# Mutating a minibinder against a Pseudomonas ATPase

The target was an ATPase from Pseudomonas.

Target sequence: MDKYQESQKNKLFKTSPHDPYCLQRIEGSAVCSQCGAVYQAGNWTWSRPENTVVHSAQEMTCPACRRIHDNMPAGTLTLSGSFLQKHRNEIIHLMEHTEEKEKTDHALERIIKLTDSAGELIVTTTGIHLASRLGHALESAFKGTSDYRYSENEYGVSIHWTRDK

Starting binder sequence: GPYSEEERAFMEVYLMVLAKIHMRRNGVPATPELLARLRRIARERLAAGGATFAEILQELYRIIEQQ

Every structure and binding outcome described here came from computation, not from experiment.

## 1. Ile21 to Lys and Arg24 to Asn

In the binder's first helix, Ile21 rested against target Gln34 and Cys35, and Arg24 hydrogen-bonded to the backbone of target Ser33. Mutating both severely impaired predicted binding.

The variant had no reliable placement on the target. Losing either the nonpolar packing or arginine's reach could have been responsible. The starting design remained the parent, the best design so far and the basis for the next variant.

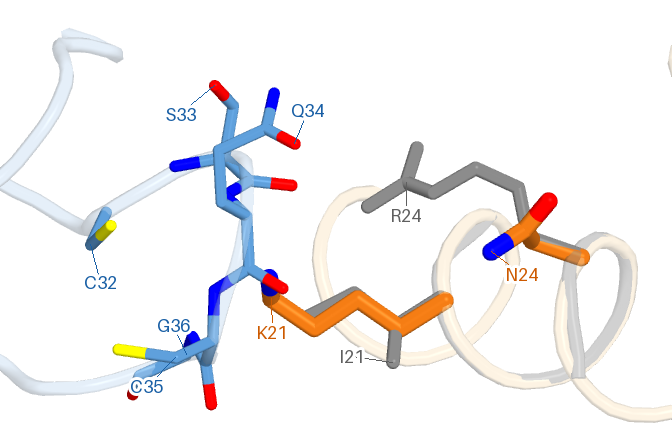
Ile21 to Lys and Arg24 to Asn, with old side chains in gray, new ones in orange, and target Ser33, Gln34 and Cys35 in blue. The close-ups each come from a single predicted structure, whose polar contacts are dashed; the text goes by what most predictions agree on, which may be fewer bonds.

## 2. Glu7 to Arg

Glu7, early in the binder's first helix, only grazed target Val54. Predicted engagement of the target by the Arg7 variant waned.

Arg7 formed hydrogen bonds to the backbone of target Pro49, Glu50 and Thr52, so added bonds did not guarantee a better design. A positive charge may have been unwelcome in the region of target Arg48. The parent kept Glu7.

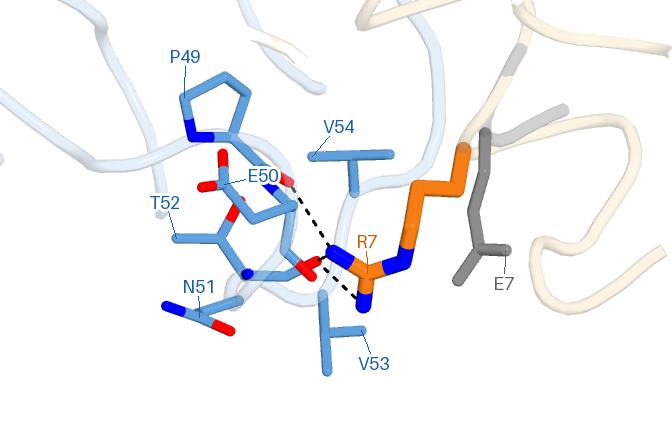
Glu7 to Arg, with the target stretch from Pro49 to Val54.

## 3. Val17 to Gln and Leu57 to Phe

Binder Val17, in the first helix, sat against target Val31, Ser33 and Glu59, while Leu57, in the third, brushed target Arg48. After the two mutations, predicted affinity was much lower.

No dependable complex emerged, and both were dropped. A polar amide in valine's packed position was a plausible cause, although the bulkier Phe57 could also have contributed.

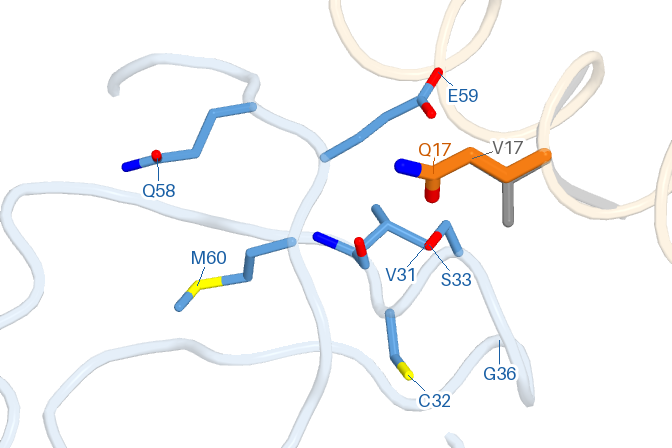
Val17 to Gln, with target Val31, Ser33 and Glu59.

## 4. Tyr14 to His

Tyr14, midway along the binder's first helix, contacted target Val31, Val38, Arg48 and Pro49 and hydrogen-bonded to the backbone of target Ser47. This mutation was worth a look, because it greatly improved predicted binding.

His14 kept both valine contacts and bonded to the backbone of target Gly36 instead. Target Arg48 now formed a salt bridge with binder Glu7 and lay against binder Phe10. The smaller ring probably suited the site by offering a well-placed hydrogen bond while leaving Arg48 room for new partners. This variant became the parent.

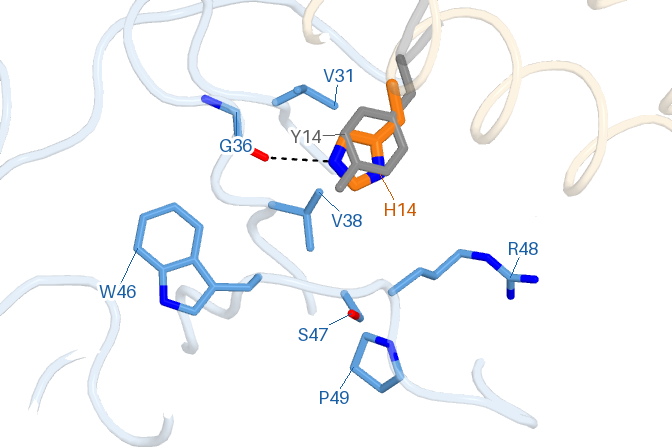
Tyr14 to His, with target Val31, Gly36, Val38 and Arg48.

## 5. Lys20 to Arg and Met23 to Ala

In the parent's first helix, Lys20 made only marginal contact with target Glu59, and Met23 had no consistent target partner. Modelled engagement by the double variant intensified.

Arg20 formed a salt bridge with Glu59, while Ala23 stayed out of steady contact. The hydrogen bond from binder Arg24 moved from the backbone of target Ser33 to that of Gln34. Arginine's long reach and broad charged tip likely helped, but neither mutation was tested alone. Both passed into the new parent.

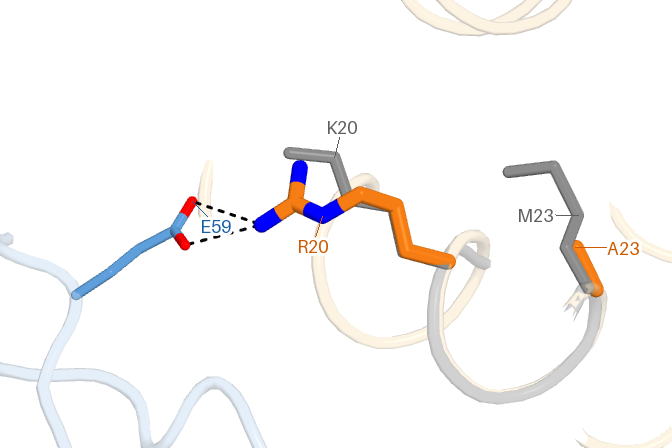
Lys20 to Arg and Met23 to Ala, with target Glu59.

## 6. Glu6 to His

Glu6, near the start of the binder's first helix, lightly touched target Val54. With histidine there, computed affinity was far lower.

The binder adopted a different pose, in which His6 had no stable target contact. The faint original contact did not explain so large an effect. Glu6 was retained.

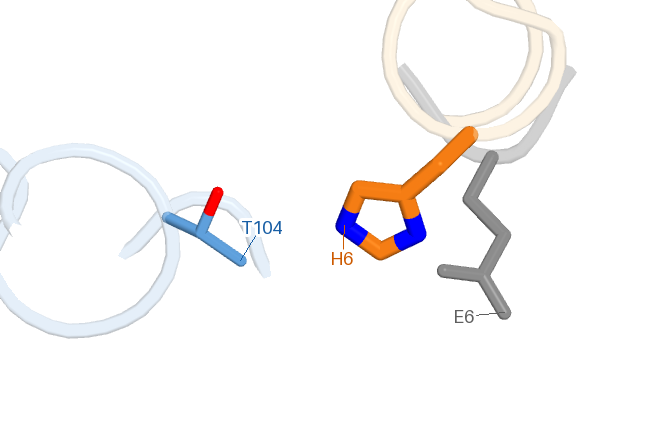
Glu6 to His, with target Thr104.

## 7. Phe10 to Tyr

Binder Phe10, on the first helix, nestled among target Ser29, Val31, Val38, Arg48, Val54 and Ala57. Changing it to tyrosine sharply impaired predicted binding.

The variant could not be placed with confidence. Tyrosine adds only a hydroxyl, suggesting that this largely nonpolar site lacked either the room or a hydrogen-bond partner for it. The parent was unchanged.

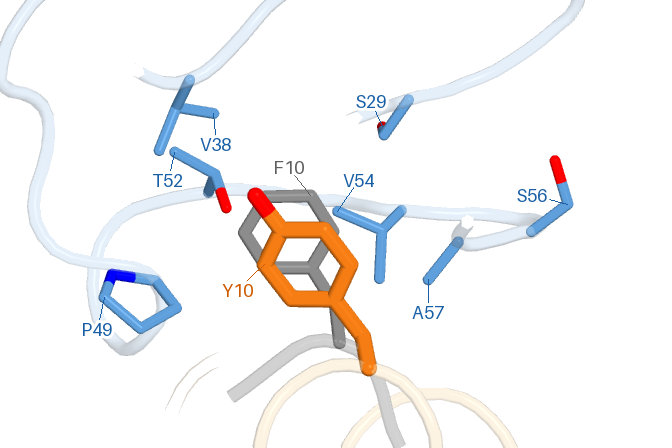
Phe10 to Tyr, with target Ser29, Val38, Val54 and Ala57.

## 8. His14 to Tyr

Binder His14 lay against target Val31 and Val38 and bonded to the Gly36 backbone. Predicted engagement waned steeply when tyrosine was restored.

Tyr14 touched both valines and target Arg48 and Pro49, but lacked the Gly36 bond. Binder Glu7 lost its salt bridge to Arg48, binder Phe10 traded Arg48 for Pro49, and binder Val13 traded target Val31 for Glu59. This supported the idea that tyrosine kept Arg48 from better partners. His14 stayed.

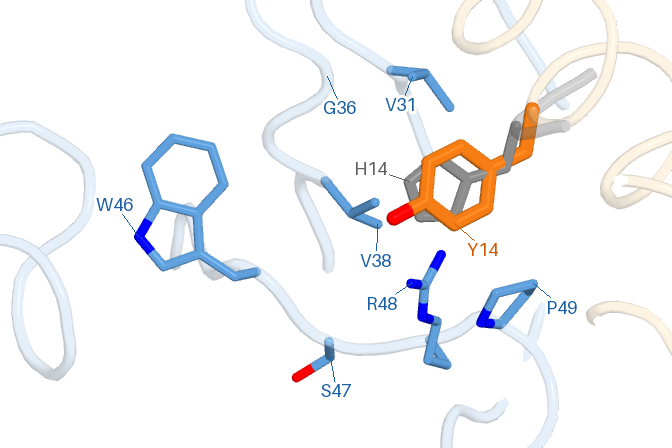
His14 to Tyr, with target Gly36, Val38, Arg48 and Pro49.

## 9. Phe10 to Gln

The ring of binder Phe10 touched a patch that included target Val31, Val38 and Val54. After mutation to glutamine, expected affinity was much lower.

No trustworthy pose was found, and the parent kept Phe10. A flexible polar amide was probably a poor substitute for a flat hydrophobic ring. Like tyrosine, it brought a polar group to a site lined with valines.

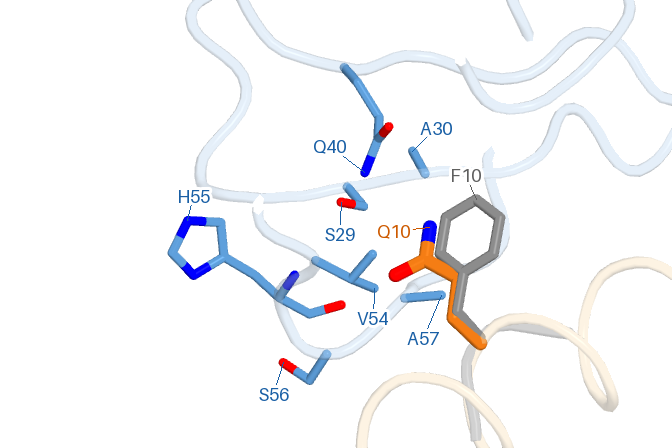
Phe10 to Gln, with target Ser29, Gln40, Val54 and Ala57.

## 10. Val17 to Met

Binder Val17 met target Val31, Ser33 and Glu59. Methionine in its place badly impaired modelled binding.

The bound arrangement became uncertain, and the mutation was discarded. Since methionine is also nonpolar, the position seemed to require valine's compact shape as well as its hydrophobicity.

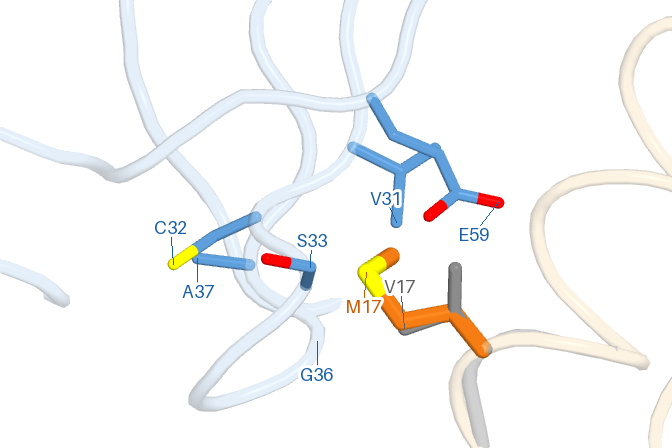
Val17 to Met, with target Val31, Ser33 and Glu59.

## 11. Val13 to His

Binder Val13, one helical turn from Phe10, leaned on target Val31 and Ala57. Computed engagement by the His13 variant fell sharply.

There was no reliable complex to inspect. A larger, polar ring may have fitted poorly against those two small nonpolar side chains. The parent kept Val13.

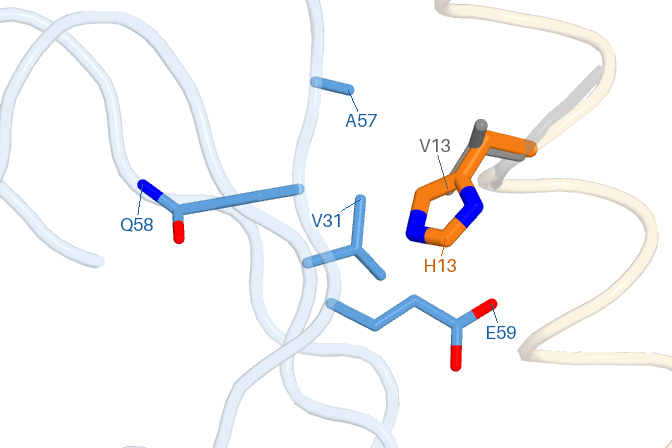
Val13 to His, with target Val31, Ala57 and Glu59.

## 12. Val13 to Tyr

An aromatic ring next replaced binder Val13 at its contact with target Val31 and Ala57. After this mutation, predicted affinity was far lower.

The variant found no convincing pose and was set aside. Tyrosine offered more packing surface, but its bulk probably held the helix away from the target.

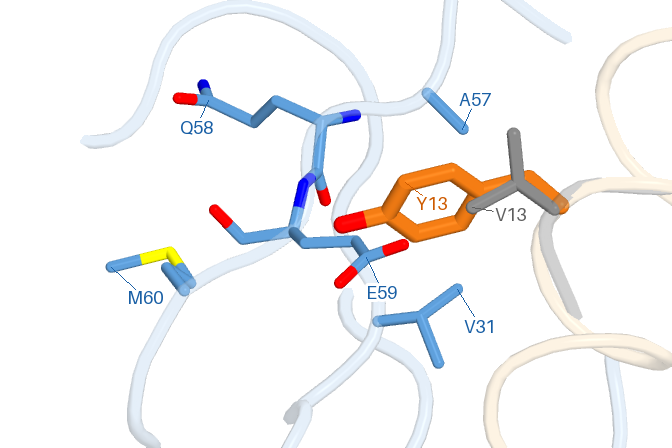
Val13 to Tyr, with target Val31 and Ala57 through Met60.

## 13. Val13 to Ser and His14 to Tyr

Binder Val13 touched target Val31 and Ala57, while neighbouring His14 contacted target Val31, Val38 and the Gly36 backbone. Together, the mutations strongly impaired predicted binding.

The pose was unresolved, and neither was kept. Serine may have supplied too little nonpolar surface, but Tyr14 alone had already been very costly, so serine's share was unknown.

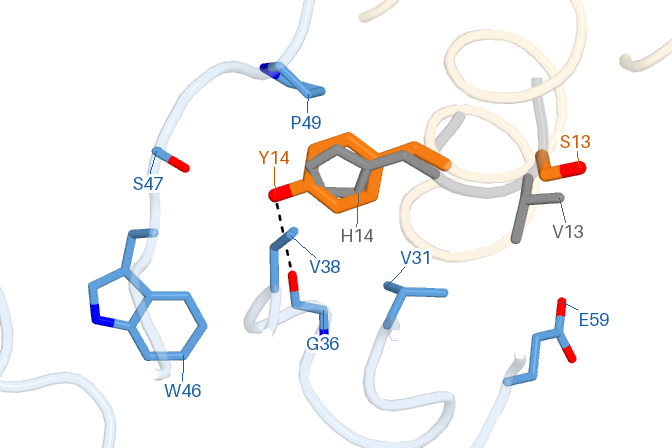
Val13 to Ser and His14 to Tyr, with target Val31, Gly36, Val38 and Glu59.

## 14. Val17 to Trp

The largest side chain took the place of binder Val17, beside target Val31, Ser33 and Glu59. Modelled engagement waned drastically.

No credible placement remained, and Val17 stayed in the parent. Crowding was the likely reason, consistent with the results for methionine and the glutamine-containing variant, both longer than valine here.

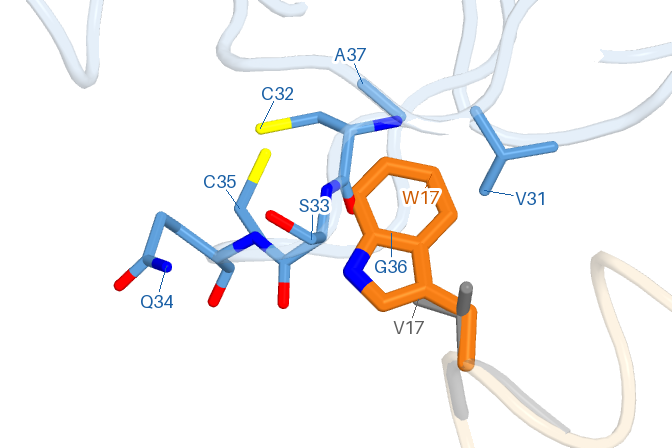
Val17 to Trp, with the target stretch from Val31 to Ala37.

## 15. Val13 to Lys

Binder Val13 made a nonpolar contact with target Val31 and Ala57, not far from target Glu59. After mutation to lysine, expected affinity was much lower.

The uncertain pose gave no evidence of a salt bridge to Glu59. Lysine, like histidine and tyrosine, was probably too large or too polar for this spot. The parent stood.

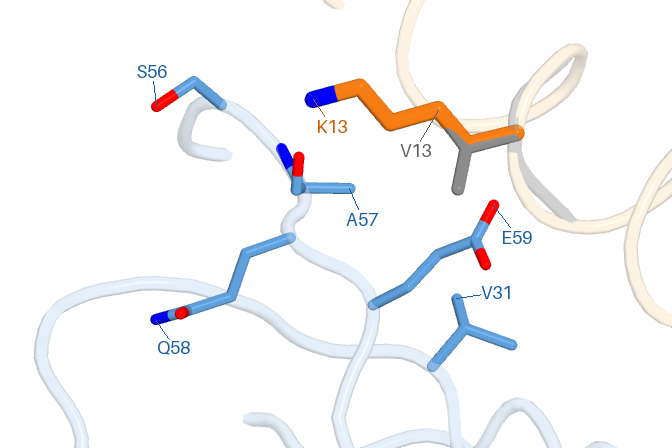
Val13 to Lys, with target Val31, Ala57 and Glu59.

## 16. Leu18 to Asn

Leu18, on the binder's first helix, just skimmed target Gly36. This mutation deserved attention, because it greatly impaired predicted binding.

The variant lacked a dependable pose, which that light contact could not explain. Leucine may have supported the binder's own fold, since asparagine is more polar and less favorable in helices. Leu18 was retained.

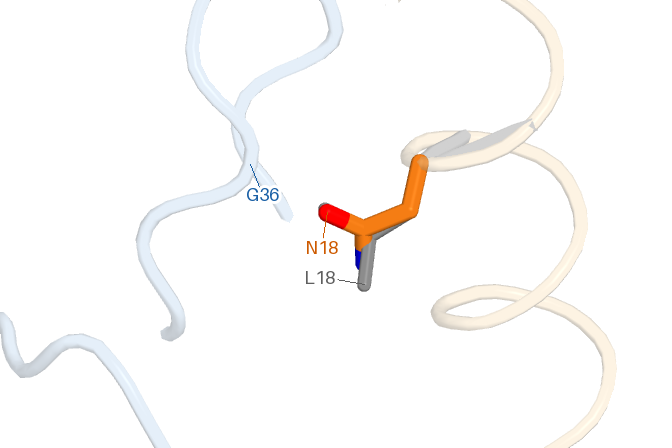
Leu18 to Asn, with target Gly36.

## 17. Met11 to Asp

Met11, on the binder's first helix, had no lasting contact with the target. Predicted engagement by the Asp11 variant intensified.

Asp11 formed a salt bridge with target Arg48, joining binder Glu7. Binder Phe10 also gained contact with target Gln40, while binder Val13 lost target Val31. A second carboxylate, one helical turn from the first, probably held the arginine more securely. This variant became the parent.

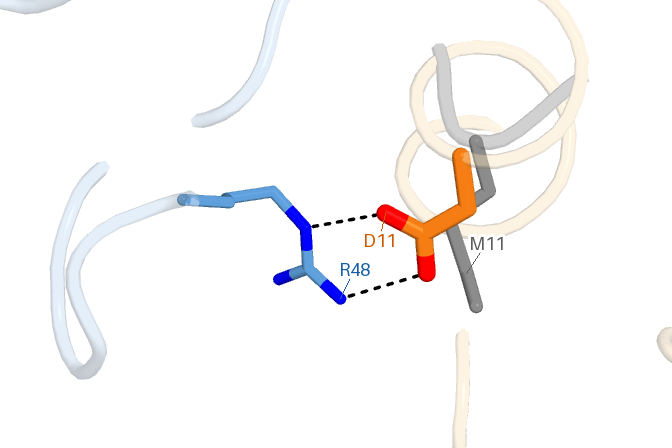
Met11 to Asp, with target Arg48.

## What the target wanted from a binder

The best design carried Met11 to Asp, Tyr14 to His, Lys20 to Arg and Met23 to Ala. Its interface was modelled with confidence, and its predicted binding was far better than that of the starting design.

Final binder sequence: GPYSEEERAFDEVHLMVLARIHARRNGVPATPELLARLRRIARERLAAGGATFAEILQELYRIIEQQ

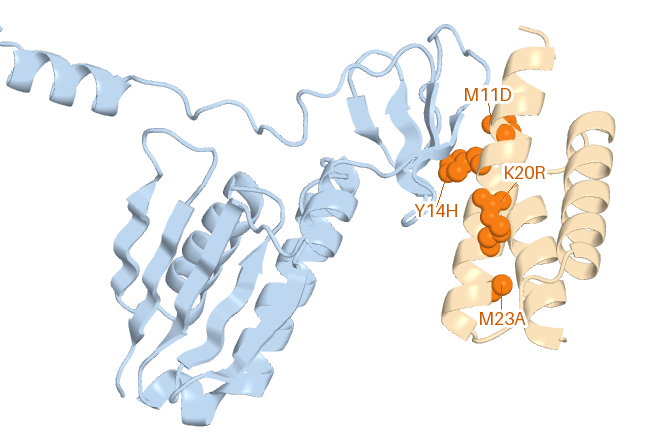
The whole final complex, with the target in pale blue, the binder in pale orange and the mutated side chains as orange spheres.

The predictions favored an interface carried by the binder's first helix, with a closely fitted center. Phe10 supplied a nonpolar ring among target Val31, Val38, Val54 and Ala57. Compact valines at binder positions 13 and 17 met target Ala57 and Val31, respectively, and His14 combined modest size with a hydrogen bond to the target's Gly36 backbone.

Around that center, they favored complementary charges: acidic side chains at binder positions 7 and 11 for target Arg48, and arginine at 20 for target Glu59. Binder Ile21 and Arg24 provided packing and a backbone hydrogen bond along the target's Ser33 to Cys35 loop. The evidence for positions 20, 21 and 24 came only from paired mutations.

The predictions argued against polar groups at binder position 10, larger side chains at 13 or 17, tyrosine at 14 and arginine at 7. They also warned against treating lightly contacting residues, such as binder Glu6 and Leu18, as free to change.